Student: The target is the RNase III domain of Ribonuclease 3 from Legionella pneumophila.

Target sequence: LERLCRRLNYHFNNIAYLKQALTHCSAGSDNYERFEFLGDSILSFVIANELFNRFPLHSEGQLSRLRSFLVKGEMLAEIAREIGLGDYLFLGQGELRSGGFRRTSILADALEAILAAIYLDGG

Starting minibinder: MSRRPPSPRALRAADNPENPDDVRQVFYELLDDGPDDAAESGTPLERAWRRLARRVPRLARRLR

This is the structural model for those sequences.
Amino acid sequence: LERLCRRLNYHFNNIAYLKQALTHCSAGSDNYERFEFLGDSILSFVIANELFNRFPLHSEGQLSRLRSFLVKGEMLAEIAREIGLGDYLFLGQGELRSGGFRRTSILADALEAILAAIYLDGG
Amino acid sequence: MSRRPPSPRALRAADNPENPDDVRQVFYELLDDGPDDAAESGTPLERAWRRLARRVPRLARRLR
Repeated sequence: LERLCRRLNYHFNNIAYLKQALTHCSAGSDNYERFEFLGDSILSFVIANELFNRFPLHSEGQLSRLRSFLVKGEMLAEIAREIGLGDYLFLGQGELRSGGFRRTSILADALEAILAAIYLDGG
Repeated sequence: MSRRPPSPRALRAADNPENPDDVRQVFYELLDDGPDDAAESGTPLERAWRRLARRVPRLARRLR
């Protein structure tokens, strides 16, 4: 996990947050689903705040549409793949056999959960 | 706030975000914190993500 933390540019005080963010529901009850819920809001807020400041002449509709493309699963999965996040996921046997470590939805959800892990650990 | 104006590519994405290269350019520019990020290893997208992630502890300090 040390290499992943370097790729993320964040040092965890409590590594258990990162481990939970990396755990798919197939692998355990202490998994990333609640972290994903929080992380989605964190990501959306940070992006919305930056768009609001950088595009002062664009309408709400234009900003909302642009935000959706920036935070959608395809974008997040592309990032996760470039980081190599799939190598660090904890997956149950069936999910691992079906190639869950490459799945767009799992990669995107885990990346959002990592933001929540950073939020809960940092400060 | 001393922010650079959006590039022509970023303005195109704001008008029509269906070109993924234009959307990625917004992502790169949106979180640009200065020249130290340009020297970091990794792809431009990885570096942009790191800039995003750095915002999160600051947010946590304000809310918690």

All structures here are predicted, and the binding outcomes are computed from them rather than measured.

The first round changes binder arginine 55 to glutamate and alanine 60 to leucine. The arginine touches target Val46 and forms a salt bridge with Glu50, while the alanine rests on target Tyr119. How would you describe the impact on binding?

Tutor: Negative, most likely, so the starting design remains the parent. The prediction gives no reliable pose. Glutamate may repel target Glu50, but the two mutations cannot be judged separately.

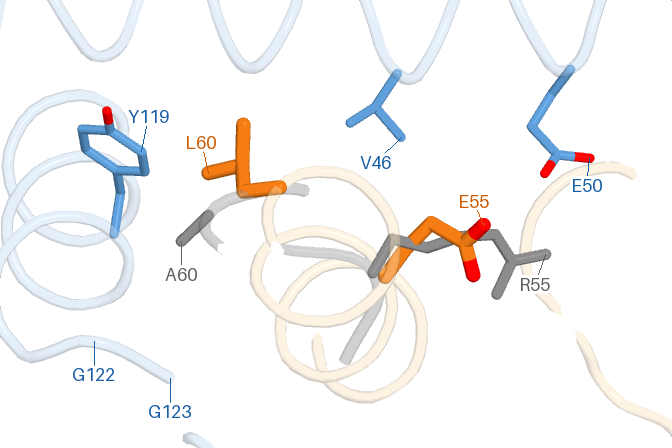
Arginine 55 to glutamate and alanine 60 to leucine near target Val46, Glu50 and Tyr119, with old side chains gray, new ones orange and target residues blue. The close-ups each come from a single predicted structure, whose polar contacts are dashed; the text counts only contacts that most of the models share.

Student: Next come valine 26 to asparagine and leucine 63 to phenylalanine. The valine sits against target Phe55, Leu66 and Leu70, and the leucine grazes target Tyr119. Is this variant expected to keep, gain or lose binding?

Tutor: It is expected to lose binding, and its placement is uncertain. Polar asparagine plausibly suits that hydrophobic patch poorly.

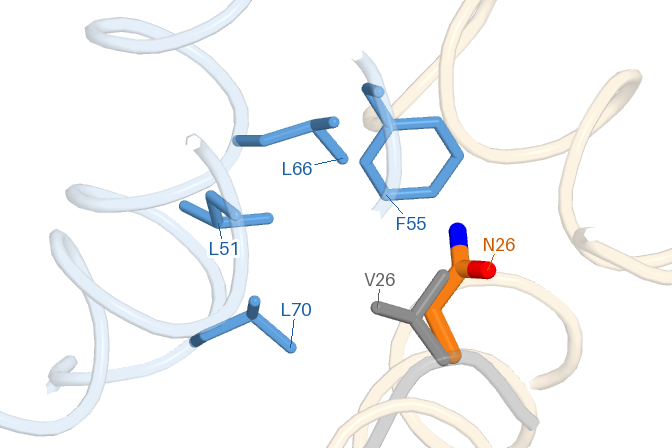
Valine 26 to asparagine beside target Phe55, Leu66 and Leu70.

Student: Binder Arg3 pairs with target Glu50 near Arg54, and binder Glu46 pairs with target Arg7 and touches Ile83. Do arginine 3 to valine and glutamate 46 to aspartate give better affinity than the parent has?

Tutor: No, poorer predicted affinity. Aspartate keeps the bridge to target Arg7 but no longer reaches Ile83, and valine gives up the Glu50 bridge. Either loss could matter.

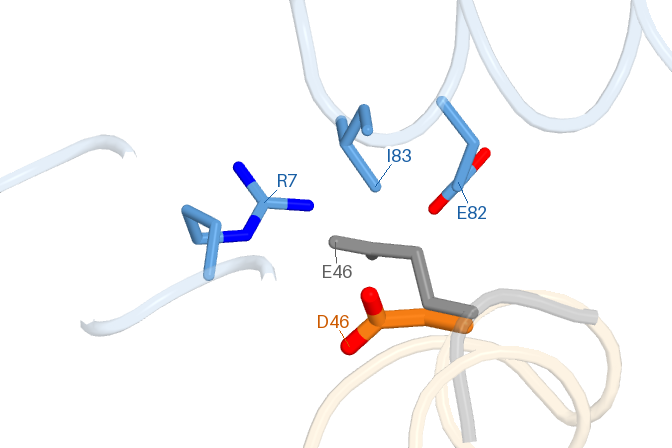
Glutamate 46 to aspartate beside target Arg7, Glu82 and Ile83.

Student: What is the impact of changing that same glutamate 46 to lysine, along with valine 56 to alanine? The valine contacts target Ile42, Ile118 and Tyr119.

Tutor: Negative, by prediction, with no dependable pose to inspect. Lysine might repel target Arg7, and alanine might leave hydrophobic surface uncovered.

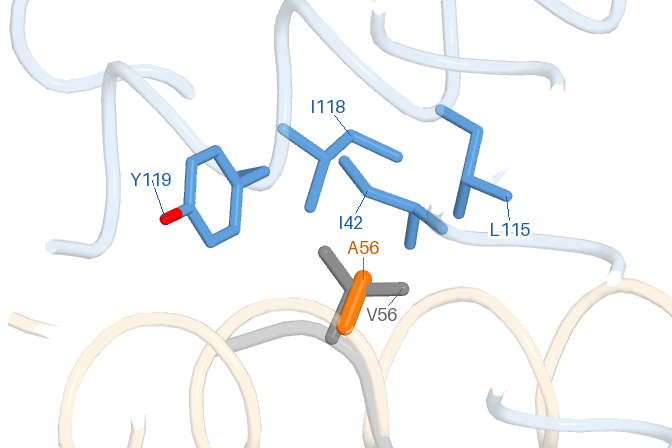
Valine 56 to alanine among target Ile42, Leu115, Ile118 and Tyr119.

Student: In binder helix 4, Pro57 lies against target Tyr10 and Ile118. Should proline 57 to arginine keep, gain or lose binding?

Tutor: It is predicted to gain, and becomes the parent. Arginine retains only the Tyr10 contact, while binder Trp49 adds a hydrogen bond to the backbone of target Leu8 and a contact with Ile114. Proline disrupts helical hydrogen bonding, so its removal may matter more than the arginine itself.

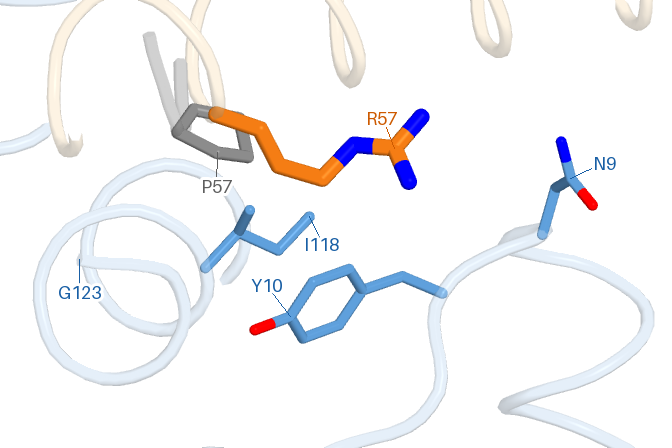
Proline 57 to arginine beside target Tyr10 and Ile118.

Student: Do leucine 30 to aspartate and arginine 55 to histidine improve on this parent's affinity? The leucine, in helix 2, touches target Ile47, Glu50, Leu51 and Arg54, and the arginine bridges to Glu50.

Tutor: No, predicted affinity is far poorer. Aspartate trades that packing for a backbone hydrogen bond with target Arg54, and histidine touches Val46 and Glu50 without a salt bridge. Putting a negative charge near Glu50 while removing its positive partner probably compounds the lost packing.

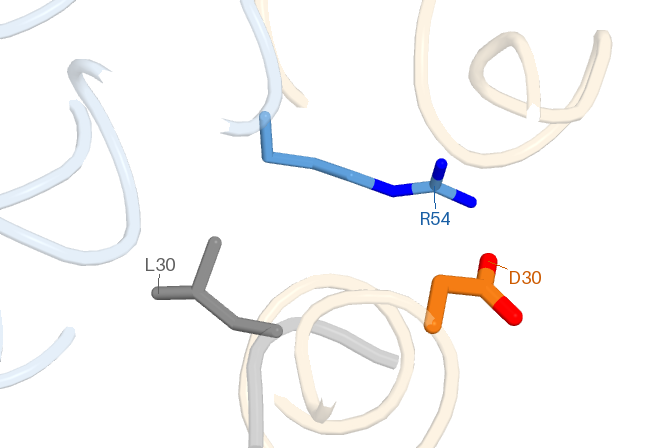
Leucine 30 to aspartate near target Arg54, with the old binder laid onto the new pose.

Student: How do alanine 14 to tyrosine and arginine 64 to lysine affect binding? The alanine meets target Phe55 and His58, and the terminal arginine lies on target Tyr119 and Leu120.

Tutor: Negatively, the prediction suggests. Tyrosine adds a contact with target Leu66, which binder Pro17 loses. Lysine hydrogen-bonds to the backbones of target Tyr119 and Leu120 but stops packing against Leu120. These exchanges do not clearly explain the decline.

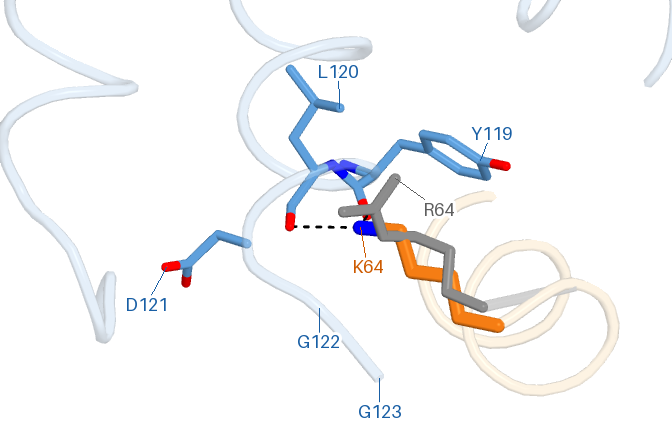
Arginine 64 to lysine beside target Tyr119 and Leu120.

Student: Binder Thr43, in a loop, hydrogen-bonds to and rests on target Glu82, while binder Val56 still meets target Ile42, Ile118 and Tyr119. Is binding kept, gained or lost with threonine 43 to serine and valine 56 to phenylalanine?

Tutor: A large loss is predicted. Serine keeps only the hydrogen bond, and phenylalanine exchanges target Ile118 for Val46. The ring may be too bulky to sit as valine does, though serine could share the blame.

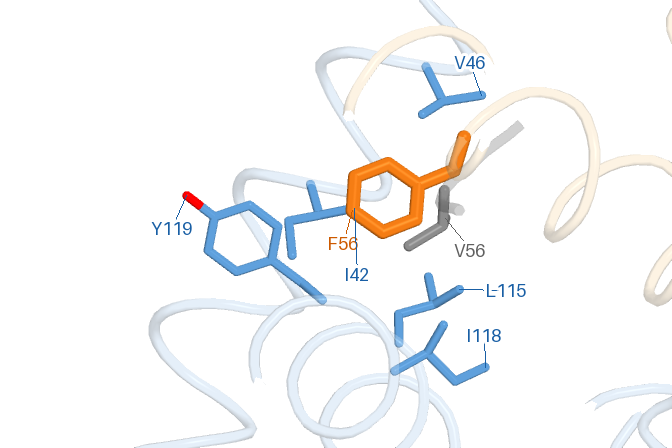
Valine 56 to phenylalanine among target Ile42, Val46, Ile118 and Tyr119.

Student: Do leucine 11 to methionine and arginine 57 to alanine give better affinity? The leucine, in helix 1, only brushes target Phe55 and His58, and the arginine touches target Tyr10.

Tutor: Yes, better predicted affinity, and both are carried forward. Methionine settles against Phe55 and His58, perhaps thanks to its flexible reach. Alanine, which favors helices, contacts target Tyr10 and Gly123. Arginine thus seems dispensable here, but neither mutation can take sole credit.

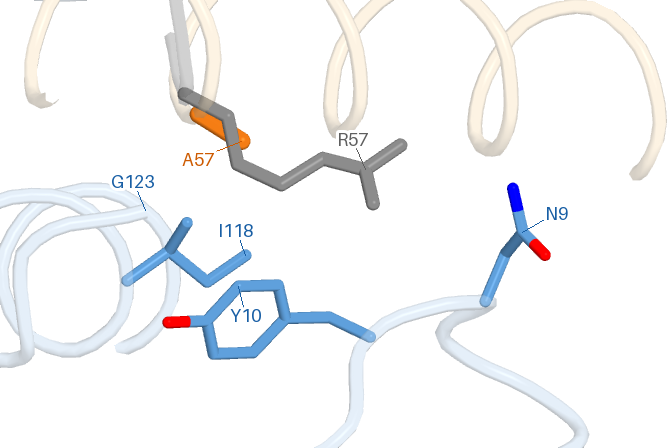
Arginine 57 to alanine beside target Tyr10 and Gly123.

Student: The next round changes leucine 31 to methionine and alanine 53 to leucine. Binder Leu31 touches target Glu50, while binder Ala53 scarcely reaches target Leu8 and Ile118. What is the impact?

Tutor: Positive, according to the prediction, making this the parent. Binder Leu53 now lies against Leu8 and Ile118, whereas the methionine only skims target Ile47 and Glu50. Binder Arg24 and Phe27 also pick up target Met75. Filling a hydrophobic gap is a plausible reason, though the leucine is never tested alone.

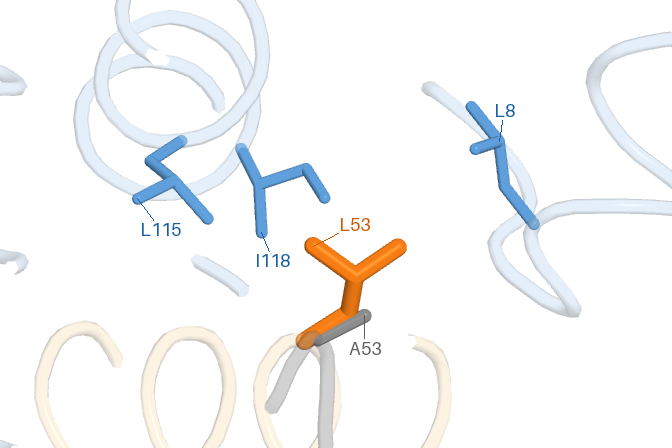
Alanine 53 to leucine among target Leu8, Leu115 and Ile118.

Student: Should proline 6 to aspartate with glutamate 29 to tryptophan keep, gain or lose binding? The proline, in a loop, covers target Phe55, and the glutamate forms a salt bridge with target Arg54.

Tutor: The expectation is a loss. Aspartate leaves Phe55, and tryptophan makes only a backbone hydrogen bond with Arg54. Giving up both a nonpolar contact and a charge pair probably accounts for it.

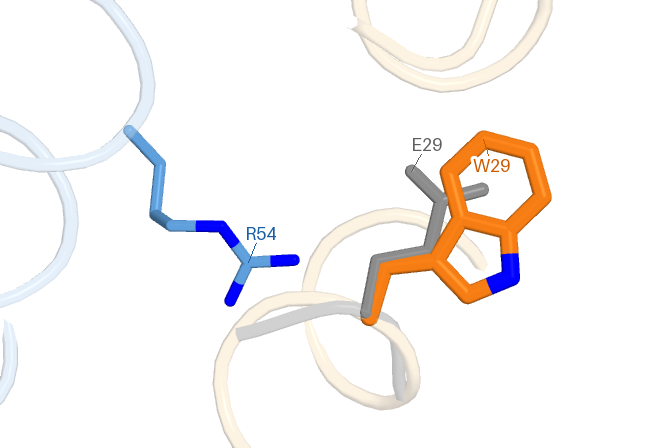
Glutamate 29 to tryptophan beside target Arg54.

Student: Is affinity better with alanine 14 to asparagine and alanine 60 to leucine? The first alanine touches target Phe55 and His58, the second target Tyr119 and Gly122.

Tutor: No, it is computed to be much poorer. Asparagine loses both contacts, binder Met11 slips off target His58, and leucine keeps only Tyr119. Both sites may favor small residues, though each is only ever changed alongside another.

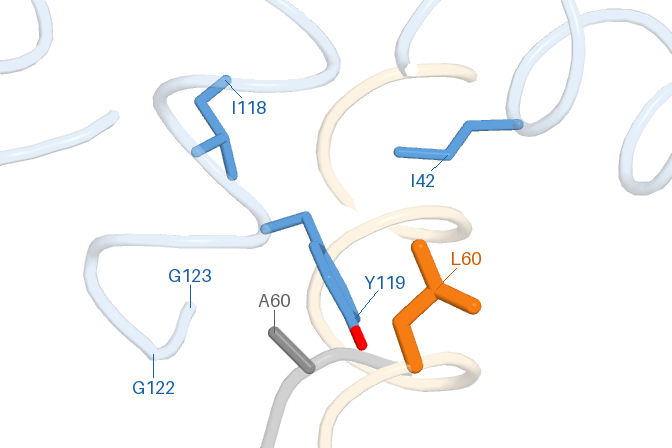
Alanine 60 to leucine near target Tyr119, Gly122 and Gly123.

Student: How would you describe the effect of leucine 45 to lysine with arginine 54 to glutamate? Binder Leu45 lies across target Glu78, Ile79 and Glu82, and the binder's own Arg54 hardly touches target Asn9.

Tutor: Negative, as modelled. Yet lysine keeps those neighbors and adds a salt bridge with Glu78, and glutamate hydrogen-bonds to Asn9. The contacts do not explain the result, though partly burying a charge beside target Ile79 could be costly.

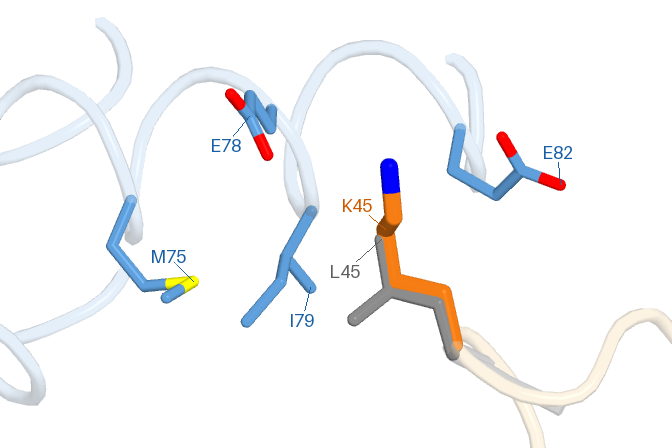
Leucine 45 to lysine beside target Glu78, Ile79 and Glu82.

Student: In helix 2, binder Phe27 nestles against target Met75 and Ile79. Does phenylalanine 27 to tyrosine keep, gain or lose binding?

Tutor: It is predicted to lose a great deal. Tyrosine touches target Leu70 and Ile79 but leaves Met75, as does binder Arg24. Only a hydroxyl is added, which suggests that this hydrophobic site lacks the room or a polar partner for it.

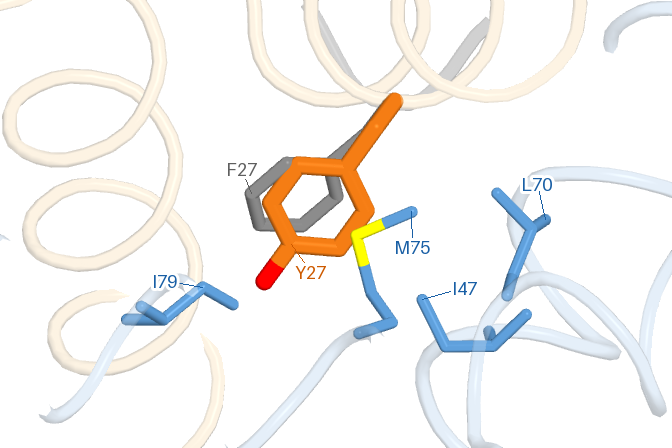
Phenylalanine 27 to tyrosine among target Ile47, Leu70, Met75 and Ile79.

Student: Does leucine 45 to glycine, at the position facing target Glu78, Ile79 and Glu82, beat the parent's affinity?

Tutor: No, expected affinity is poorer. Glycine makes only faint contact with Ile79 and Glu82, and may also loosen helix 4. Together with the lysine round, this points to a preference for a hydrophobic side chain.

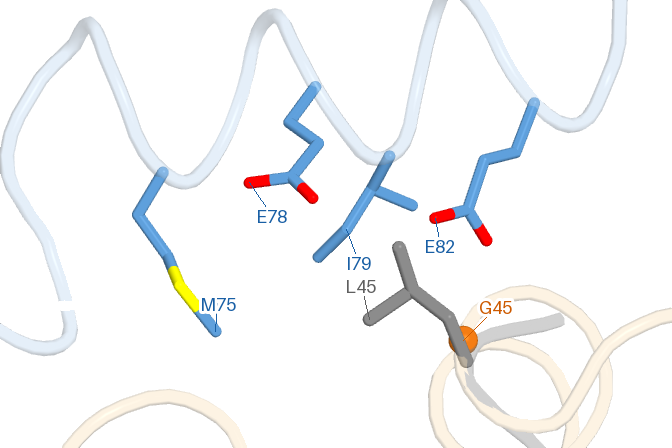
Leucine 45 to glycine beside target Glu78, Ile79 and Glu82.

Student: What impact do arginine 4 to aspartate and valine 23 to tyrosine have? The arginine makes a backbone hydrogen bond with target Arg54, and the valine touches target Phe69 and Leu70.

Tutor: A negative one is predicted. The backbone bond survives, but tyrosine keeps only Phe69, and binder Val26 also loses target Leu70. The larger ring may shift helix 2, although the charge reversal could contribute.

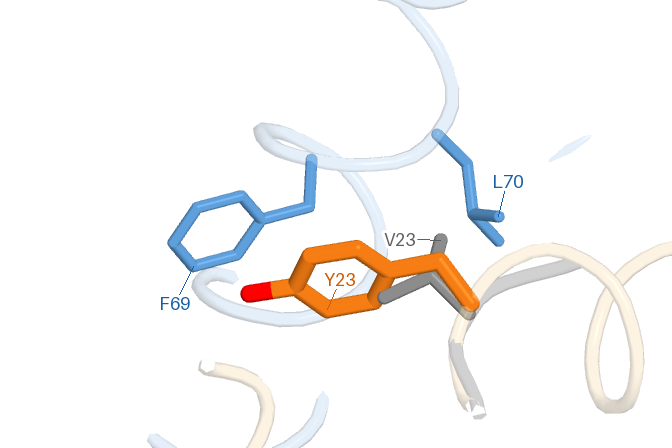
Valine 23 to tyrosine beside target Phe69 and Leu70.

Student: In this parent, binder Val56 contacts target Ile42 and Leu115. Is valine 56 to arginine expected to keep, gain or lose binding?

Tutor: It is expected to lose binding. Arginine touches target Ile42 and Val46 and hydrogen-bonds to the Gly123 backbone, but binder Ala57 loses target Tyr10 and Gly123. A compact, branched hydrophobic residue seems to fit best, consistent with the alanine and phenylalanine rounds.

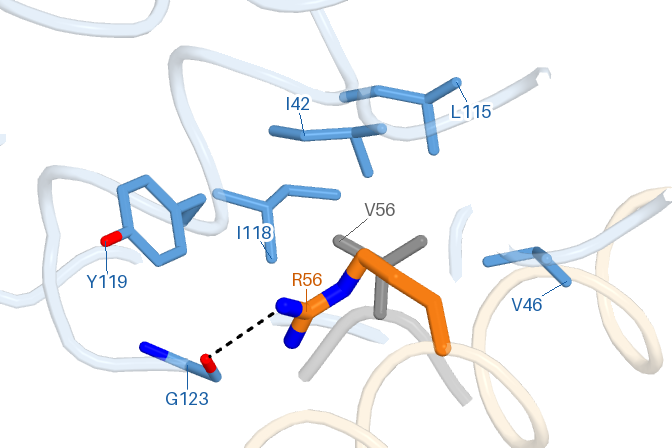
Valine 56 to arginine among target Ile42, Val46, Leu115 and Gly123.

Student: Which design comes out best overall?

Tutor: The one carrying leucine 11 to methionine, leucine 31 to methionine, alanine 53 to leucine and proline 57 to alanine. It is predicted to bind far better than the start, with a confidently modelled interface.

Its sequence: MSRRPPSPRAMRAADNPENPDDVRQVFYELMDDGPDDAAESGTPLERAWRRLLRRVARLARRLR

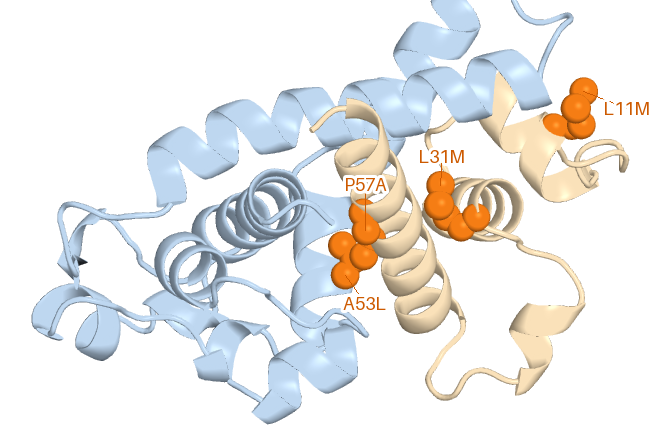
The final complex, with the target pale blue, the binder pale orange and side chains that differ from the start as orange spheres.

Student: What does this target want from a binder?

Tutor: The predictions favor closely fitted hydrophobic side chains. Binder Met11 and a small Ala14 cover target Phe55 and His58. On helix 2, binder Val23, Val26, Phe27 and Leu30 meet target Leu51, Leu66, Phe69, Leu70, Met75 and Ile79. On helix 4, binder Leu45, Trp49, Leu53 and Val56 cover target Leu8, Ile42, Ile79, Leu115 and Ile118, with alanines at binder positions 57 and 60. Salt bridges complete the interface, including binder Glu29, Glu46 and Arg55 with target Arg54, Arg7 and Glu50, respectively.

Single mutations argue against proline at binder position 57, tyrosine at 27, glycine at 45 and arginine at 56. Paired mutations suggest, less firmly, avoiding polar residues at 26 and 30, extra bulk at 14, 23, 56 and 60, and breaking those salt bridges.